# Side-chain choices in a minibinder against a PqqD family protein

The target was a PqqD family protein from Gammaproteobacteria.

Target sequence: MDKTQYFYRTAIFTRKDNQVSLVDIEKPDDTTPMEDWMAIVVSLADGRHTVNELIAYMGSQYRSAPQELEDTLHSVLERLQEGKIVQLSEQAVELPYYLAEPIESLDIEKAKKLIKEDGYIHH

Starting binder sequence: DEEKRVKNSLKFLLFFYKKAGVSKKSVLELFKDYAKFASLENTEESKKFIKKLKKKMEEFEKEN

Predicted starting complex, target first:
């Protein structure tokens, strides 16, 4: 994996009571919670961080990181791409409104309108 | 709480399988990554987890 690539989320998320979860905006009570390490990956997936920066952050700030951190994070990012939760880009990416902040920070009707206009599909 | 963490991890991996439509192989690879972060590689806990995960995936296939 090219570590100079940026990674960005393609799934809507919530941040409530220190729990980061995936959510369908049409079914806000049906959430899929993430472990803390996965929450860090998705939170840093703002299109302004590279894979190198993710590896560095997890290695220096996340005390429970595995010894094979780089290989593990490459595997995680490949799986999350298959799941359409993140994507990679050679360039920094500006996220659409409904992906830029957790759902709690959004104007829900504005977000739903833009989702419909863009053709975003919750997986 | 370890029970909550196991339940949440199982829910996420099943979401990954059911909603994203990825292969069983991809789900099992992501489980290995979870196990590394949880320091559970080659433990009885991880063996029980993967057995339950496989059973839940099979149940989903029978329903669909």
């Amino acid at each position: 994996m090219d570590k100079t690539q940026y990674f960005y989320r393609t799934a809507i998320f919530t941040r409530k009571d220190n729990q980061v979860s995936l959510v369908d905006i049409e079914k806000p009570d049906d959430t899929t919670p993430m472990e803390d390490w996965m929450a860090i990956v998705v939170s840093l997936a703002d299109g302004r961080h590279t894979v190198n920066e993710l590896i560095a952050y997890m290695g220096s700030q996340y005390r429970s990181a595995p010894q094979e951190l780089e290989d593990t994070l490459h595997s995680v990012l490949e799986r999350l791409q298959e799941g359409k939760i993140v994507q990679l880009s050679e360039q920094a990416v500006e996220l659409p409104y409904y992906l830029a902040e957790p759902i709690e920070s959004l104007d829900i009707e504005k977000a739903k309108k833009l989702i419909k206009e863009d053709g975003y599909i919750h997986h | 709480d370890e029970e909550k963490r196991v339940k949440n991890s199982l829910k996420f991996l099943l979401f990954f399988y059911k909603k994203a439509g990825v292969s069983k192989k991809s789900v099992l690879e992501l489980f290995k990554d979870y196990a590394k972060f949880a320091s559970l590689e080659n433990t009885e806990e991880s063996k029980k987890f993967i057995k339950k995960l496989k059973k839940k995936m099979e149940e989903f296939e029978k329903e669909n």

Every structure and every change in binding described here was predicted by computation, not measured.

## Mutant 1: F16E

In the starting design, the first parent, F16 sat on binder helix 1 against target R79, G83 and I85. Replacing it with glutamate was predicted to be severely damaging. No reliable bound arrangement emerged, so new contacts could not be assigned. The mutation probably put a charge where the target needed nonpolar cover.

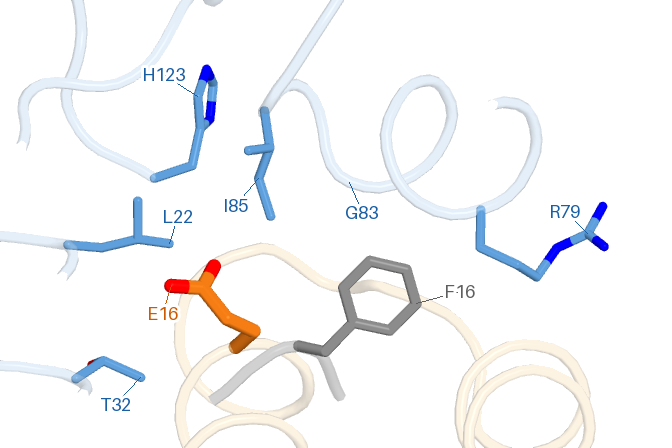
F16E laid onto the parent's pose, with the old side chain gray, the new one orange and target residues, including R79, G83 and I85, blue. Dashes in these pictures mark polar contacts in a single prediction; a bond that most other predictions lack is treated as absent in the text.

## Mutant 2: S26R

Arginine replaced S26, a small residue on binder helix 2 that hydrogen-bonded to target E82. The mutation was predicted to be very harmful, leaving the binder's placement uncertain. Although arginine can pair with glutamate, its long side chain may have overshot a partner that was within reach of serine.

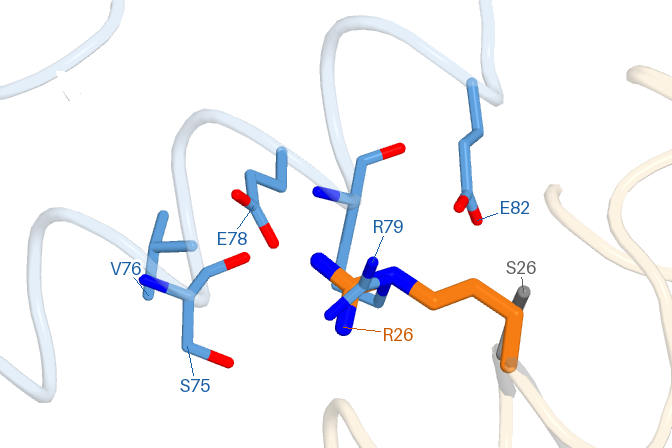
S26R laid onto the parent's pose, near target R79 and E82.

## Mutant 3: F37Y

On binder helix 2, F37 nestled among target W37, M58, Y62, P66, L69 and T72. Tyrosine added a hydroxyl to the tip of its ring, a change predicted to be highly damaging. The complex could no longer be modelled with confidence. A buried hydroxyl needs both room and a hydrogen-bond partner, and this largely hydrophobic pocket may have offered neither.

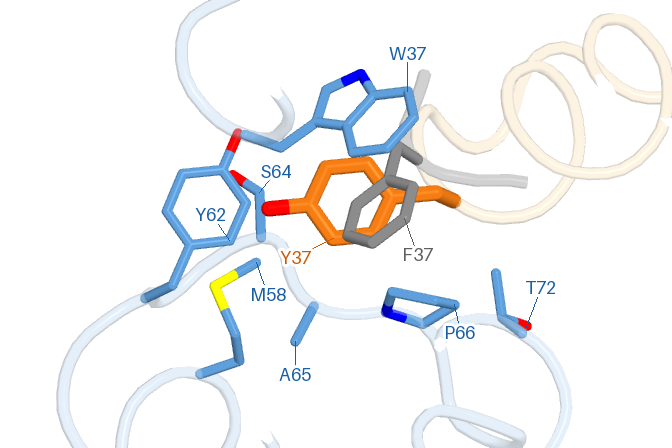
F37Y superimposed on the parent's pose, among target W37, M58, Y62 and T72.

## Mutant 4: L30I

Binder L30, on helix 2, leaned against target R79 and was exchanged for its isomer, isoleucine. This was predicted to be very harmful, and no dependable binding mode was found. Since size and hydrophobicity were conserved, shape was the likely cause: isoleucine branches next to the backbone, which redistributes its bulk and suits a helix somewhat less well.

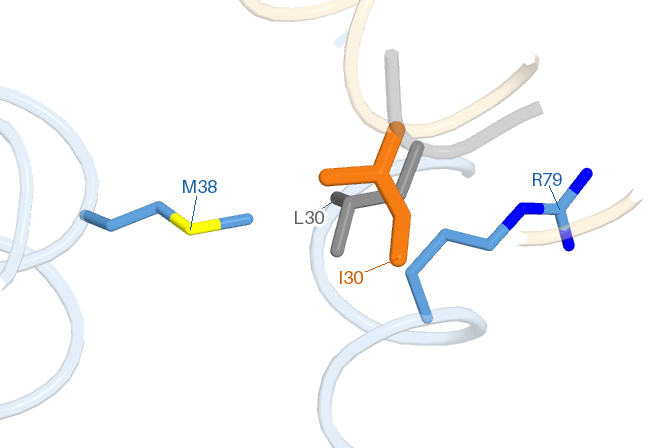
L30I with target M38 and R79.

## Mutant 5: F16D

Aspartate took the place of the binder's F16 ring, which had covered target R79, G83 and I85. Like glutamate, it was predicted to be severely damaging, with no trustworthy model of the complex. Together the two acids suggested that this patch could not repay the cost of stripping water from a carboxylate.

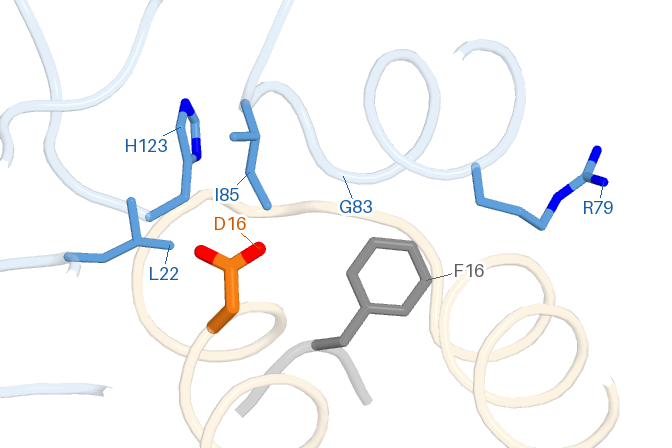
F16D laid onto the parent's pose, beside target R79, G83 and I85.

## Mutant 6: V22I

V22 lay in the loop between binder helices 1 and 2, touching target E82. Enlarging it by one carbon to isoleucine was predicted to be harmless but brought no clear gain, so the parent was kept. Binder I22 still touched E82, while binder F12 lost contact with target I85 and binder F16 with target R79. The loop apparently had room for a slightly larger residue of similar shape.

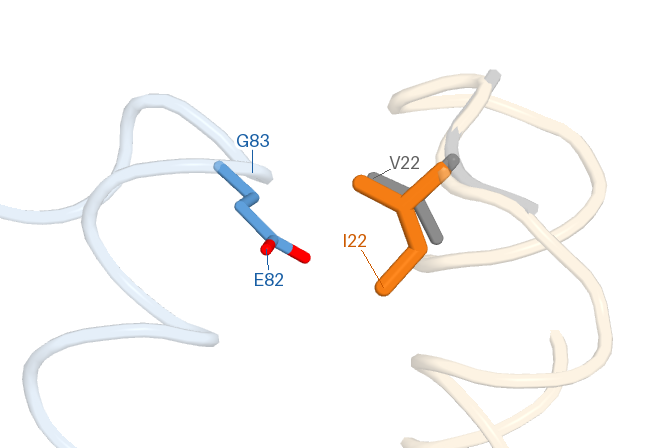
V22I next to target E82 and G83.

## Mutant 7: S26E

Binder S26, the hydrogen-bond partner of target E82, became glutamate. The predicted effect was very harmful, and the binder had no well-defined position on the target. Repulsion between the two acids may have contributed. However, arginine had also failed here, so the simpler inference was that the site needed a short hydrogen-bond donor.

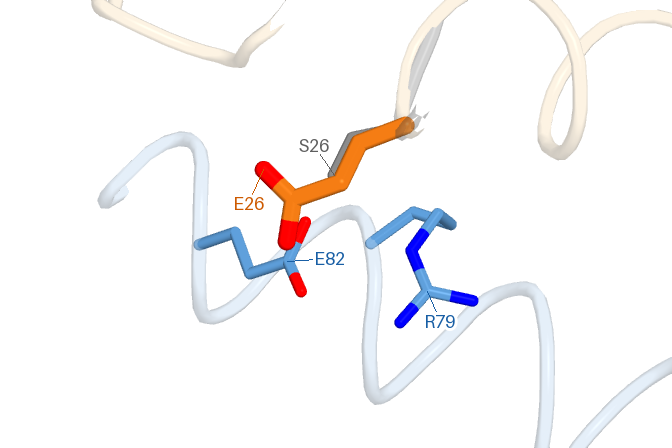
S26E superimposed on the parent's pose, with target R79 and E82.

## Mutant 8: F37E

Glutamate was substituted for binder F37, whose neighbours included target W37, M58, Y62 and L69. This was predicted to be severely damaging, and no credible interface remained to inspect. The mutation likely carried two costs, the loss of a broad packing surface and the burial of a charge among nonpolar groups.

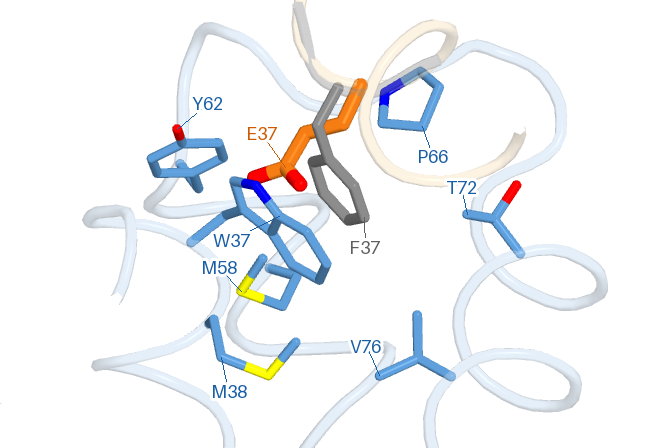
F37E laid onto the parent's pose, among target W37, M58, Y62 and P66.

## Mutant 9: N8D

On binder helix 1, N8 rested against target P33. Aspartate, nearly identical in shape but negatively charged, was predicted to be tolerated, with binding essentially unchanged, and was not carried forward. Binder D8 kept the contact with P33. A proline ring offers no hydrogen bonds, so this contact probably depended more on shape than on the amide group.

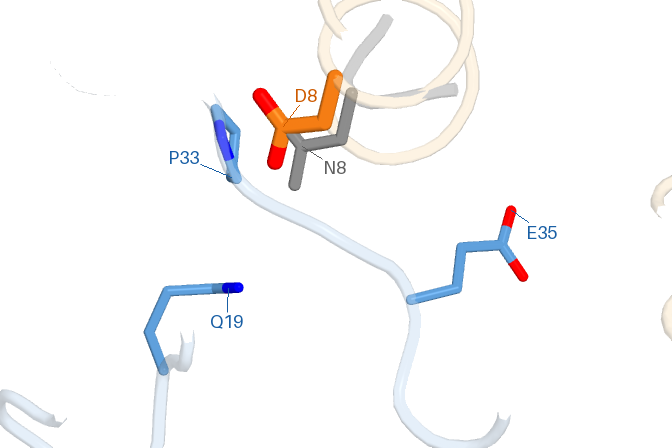
N8D with target Q19, P33 and E35.

## Mutant 10: L30D

Binder L30, which lay along target R79, was changed to aspartate. The prediction marked this as highly damaging and gave no reliable docked structure. An acid near arginine can look attractive, but the leucine had probably been using the hydrocarbon stem of R79, a surface that a short, charged side chain would cover poorly.

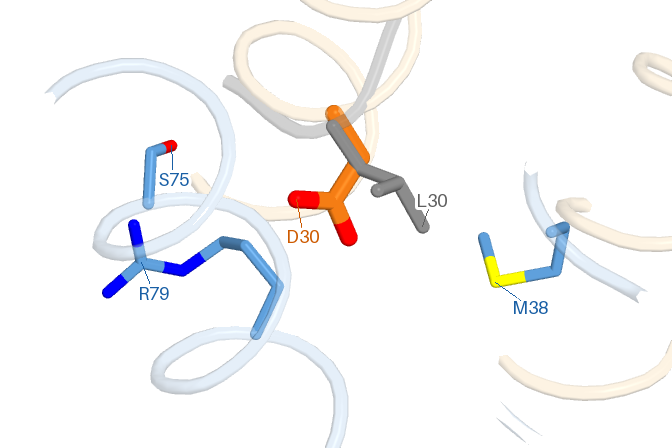
L30D overlaid on the parent's pose, near target M38, S75 and R79.

## Mutant 11: V22F

Phenylalanine replaced V22, the binder loop residue in contact with target E82. It was predicted to be very harmful, and how the two proteins would meet became unclear. Given that isoleucine had been tolerated, the rigid ring may simply have exceeded the space available to the loop.

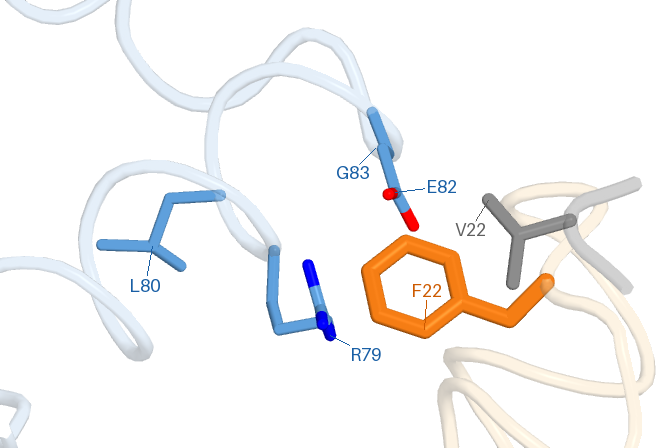
V22F with target R79, L80, E82 and G83.

## Mutant 12: D33N

D33, on binder helix 2, touched target T72 and V76 and hydrogen-bonded to target S75. Converting it to asparagine was predicted to be severely damaging, and no convincing complex formed in the model. The carboxylate may have been needed as a stronger hydrogen-bond acceptor, or for its charge near target R79. Acid and amide had been interchangeable at binder position 8, which showed how much such a swap depended on its surroundings.

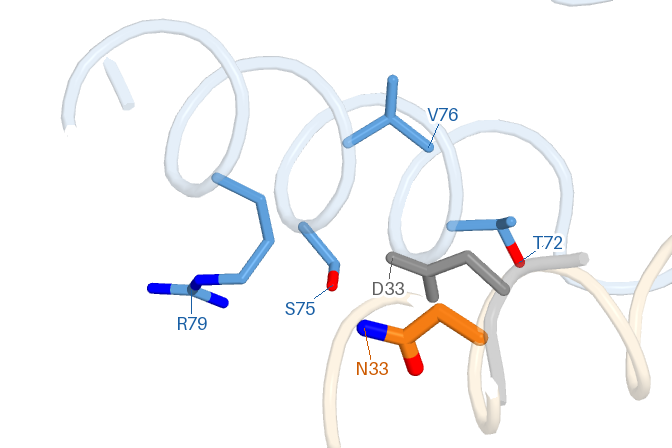
D33N laid onto the parent's pose, facing target T72, S75, V76 and R79.

## Mutant 13: D33Y

The same binder aspartate, with its contacts to target T72, S75 and V76, was replaced by tyrosine. This too was predicted to be very harmful, with the bound geometry unresolved. Bulk may have added to the problem, but the feature shared with D33N was loss of the carboxylate.

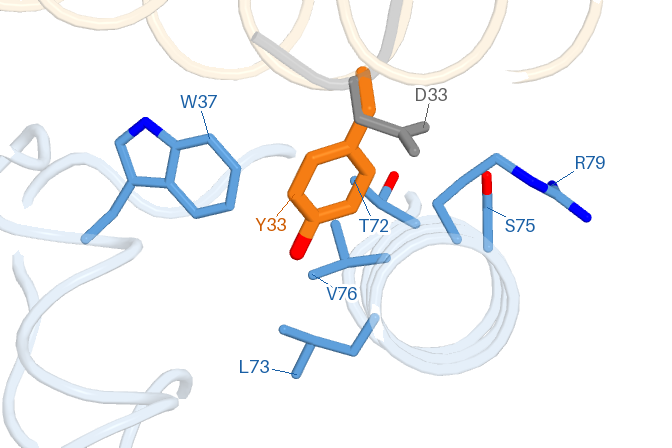
D33Y superimposed on the parent's pose, near target T72, S75 and V76.

## Mutant 14: R5Y

R5, early in binder helix 1, lay against target E35 and formed a salt bridge with it. Tyrosine at this position was predicted to be helpful, and the mutant became the new parent.

Binder Y5 stayed against E35 without the salt bridge. Farther away, binder L40 gained a contact with target Y62, and binder F37 lost its contact with target P66. Exposed salt bridges often contribute little because water competes for both charges, so the ring may have offered more useful packing or settled the binder slightly differently.

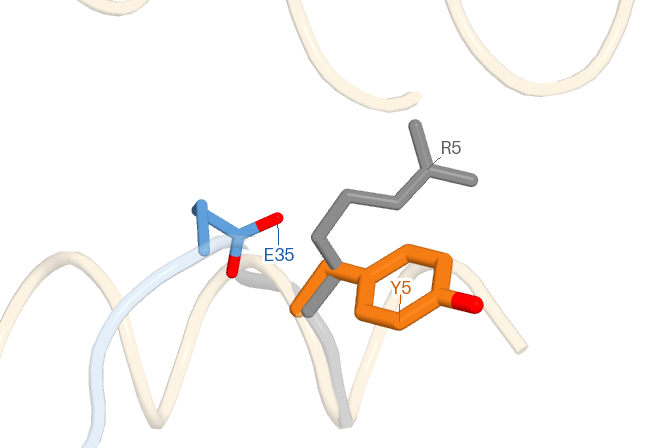
R5Y beside target E35.

## Mutant 15: L40F

In the R5Y parent, L40 on binder helix 2 touched target Y62. Changing it to phenylalanine was predicted to be harmful, though less so than the earlier setbacks, and leucine was retained. Binder F40 made no persistent contact with the target. Rather than stacking on Y62, the larger ring seemed unable to sit where leucine had.

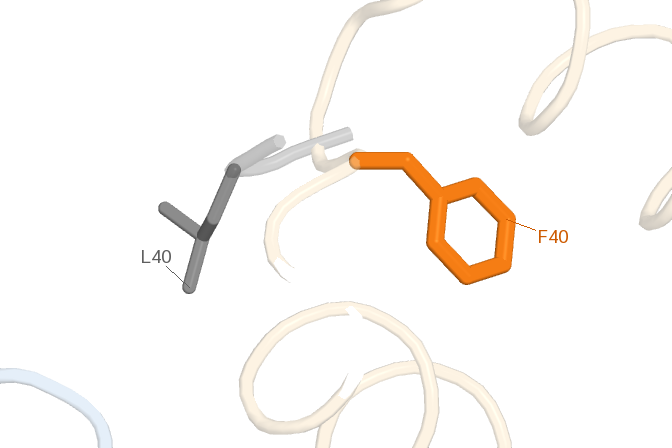
L40F, with the parent laid onto the mutant's pose and no target residue close enough to be drawn.

## Mutant 16: F37E

Glutamate was tried at binder position 37 again, now in the R5Y parent, where F37 contacted target W37, M58, Y62, L69, T72 and L73. Once more it was predicted to be severely damaging, and the binder could not be placed reliably. The gain from Y5 evidently could not offset putting a charge into this hydrophobic pocket.

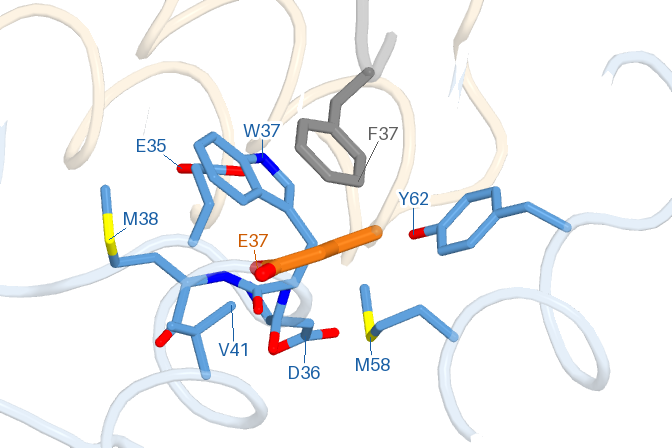
F37E laid onto the R5Y parent's pose, near target W37, M38, M58 and Y62.

## Mutant 17: F16L

Leucine replaced binder F16, which in this parent touched target R79, L80, G83 and I85. The mutation was predicted to be advantageous, making R5Y+F16L the parent.

Binder L16 itself touched only I85. However, binder F12 now reached target L80, and S23 in the binder loop hydrogen-bonded to target E82 through both backbone and side chain. A smaller residue may have let these neighbours settle closer while keeping the nonpolar character that glutamate and aspartate had removed.

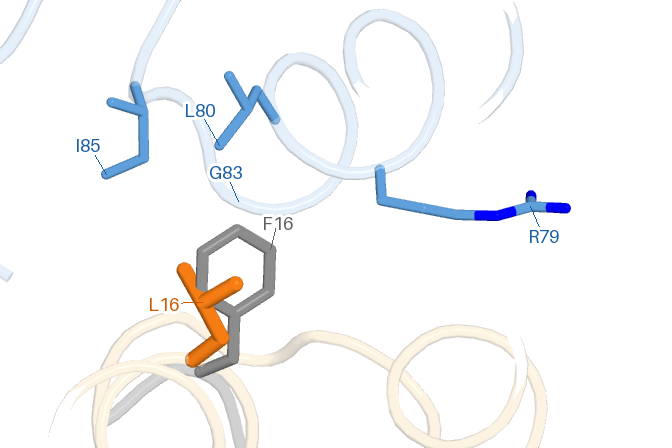
F16L with target R79, L80, G83 and I85.

## Mutant 18: L30F

Binder L30, now resting on target V76 and R79, was changed to phenylalanine. The change was predicted to be harmless, with no clear benefit, so the parent stayed. Binder F30 kept both contacts and also reached target M38 and L80, while target I85 lost its contact with binder L16 and gained one with binder F12. The wider contacts did not explain the unchanged outcome. Unlike isoleucine, both accepted residues branch farther from the backbone, which may have let them fit.

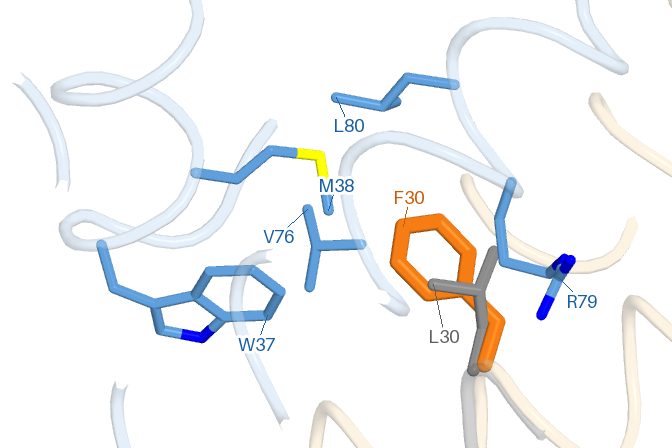
L30F among target M38, V76, R79 and L80.

## The resulting design: R5Y+F16L

The best design of the series carried R5Y+F16L. Relative to the start, the pair was predicted to be highly advantageous, and the interface was modelled with confidence.

Final binder sequence: DEEKYVKNSLKFLLFLYKKAGVSKKSVLELFKDYAKFASLENTEESKKFIKKLKKKMEEFEKEN

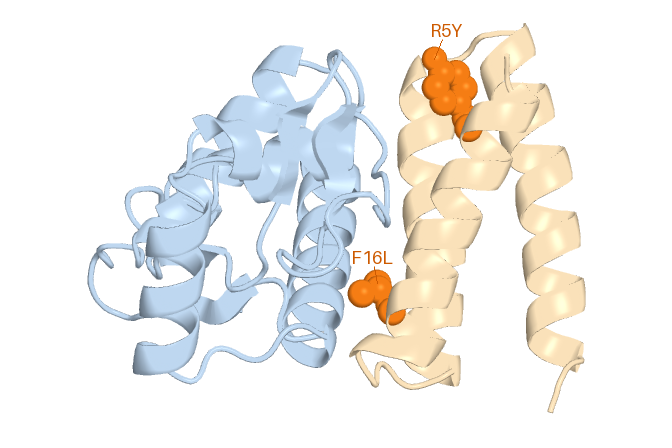
The whole final complex, with the target pale blue, the binder pale orange and the side chains changed by R5Y+F16L as orange spheres.

## What this target wanted from a binder

The predictions favored nonpolar side chains of the right shape at binder positions 16, 30 and 37. Position 37 needed phenylalanine, rather than tyrosine or glutamate, in the pocket lined by target W37, M58, Y62 and L69. Position 16 did best with leucine against target I85, and position 30 accepted leucine or phenylalanine beside target V76 and R79. Binder F12, F15 and Y34 also packed broadly against the target but were never varied.

Among the binder's polar contacts, the predictions favored a small serine at 26 for target E82 and aspartate at 33 for target S75. Toward the edges, they preferred tyrosine to arginine at binder position 5 and leucine to phenylalanine at 40, and allowed asparagine or aspartate at 8 and valine or isoleucine at 22.

They disfavored acids at 16, 30 and 37, long charged residues at 26, isoleucine at 30, phenylalanine at 22 and loss of the carboxylate at 33. Chemical similarity was a poor guarantee, since F37Y, L30I and D33N were all conservative mutations predicted to be severely damaging.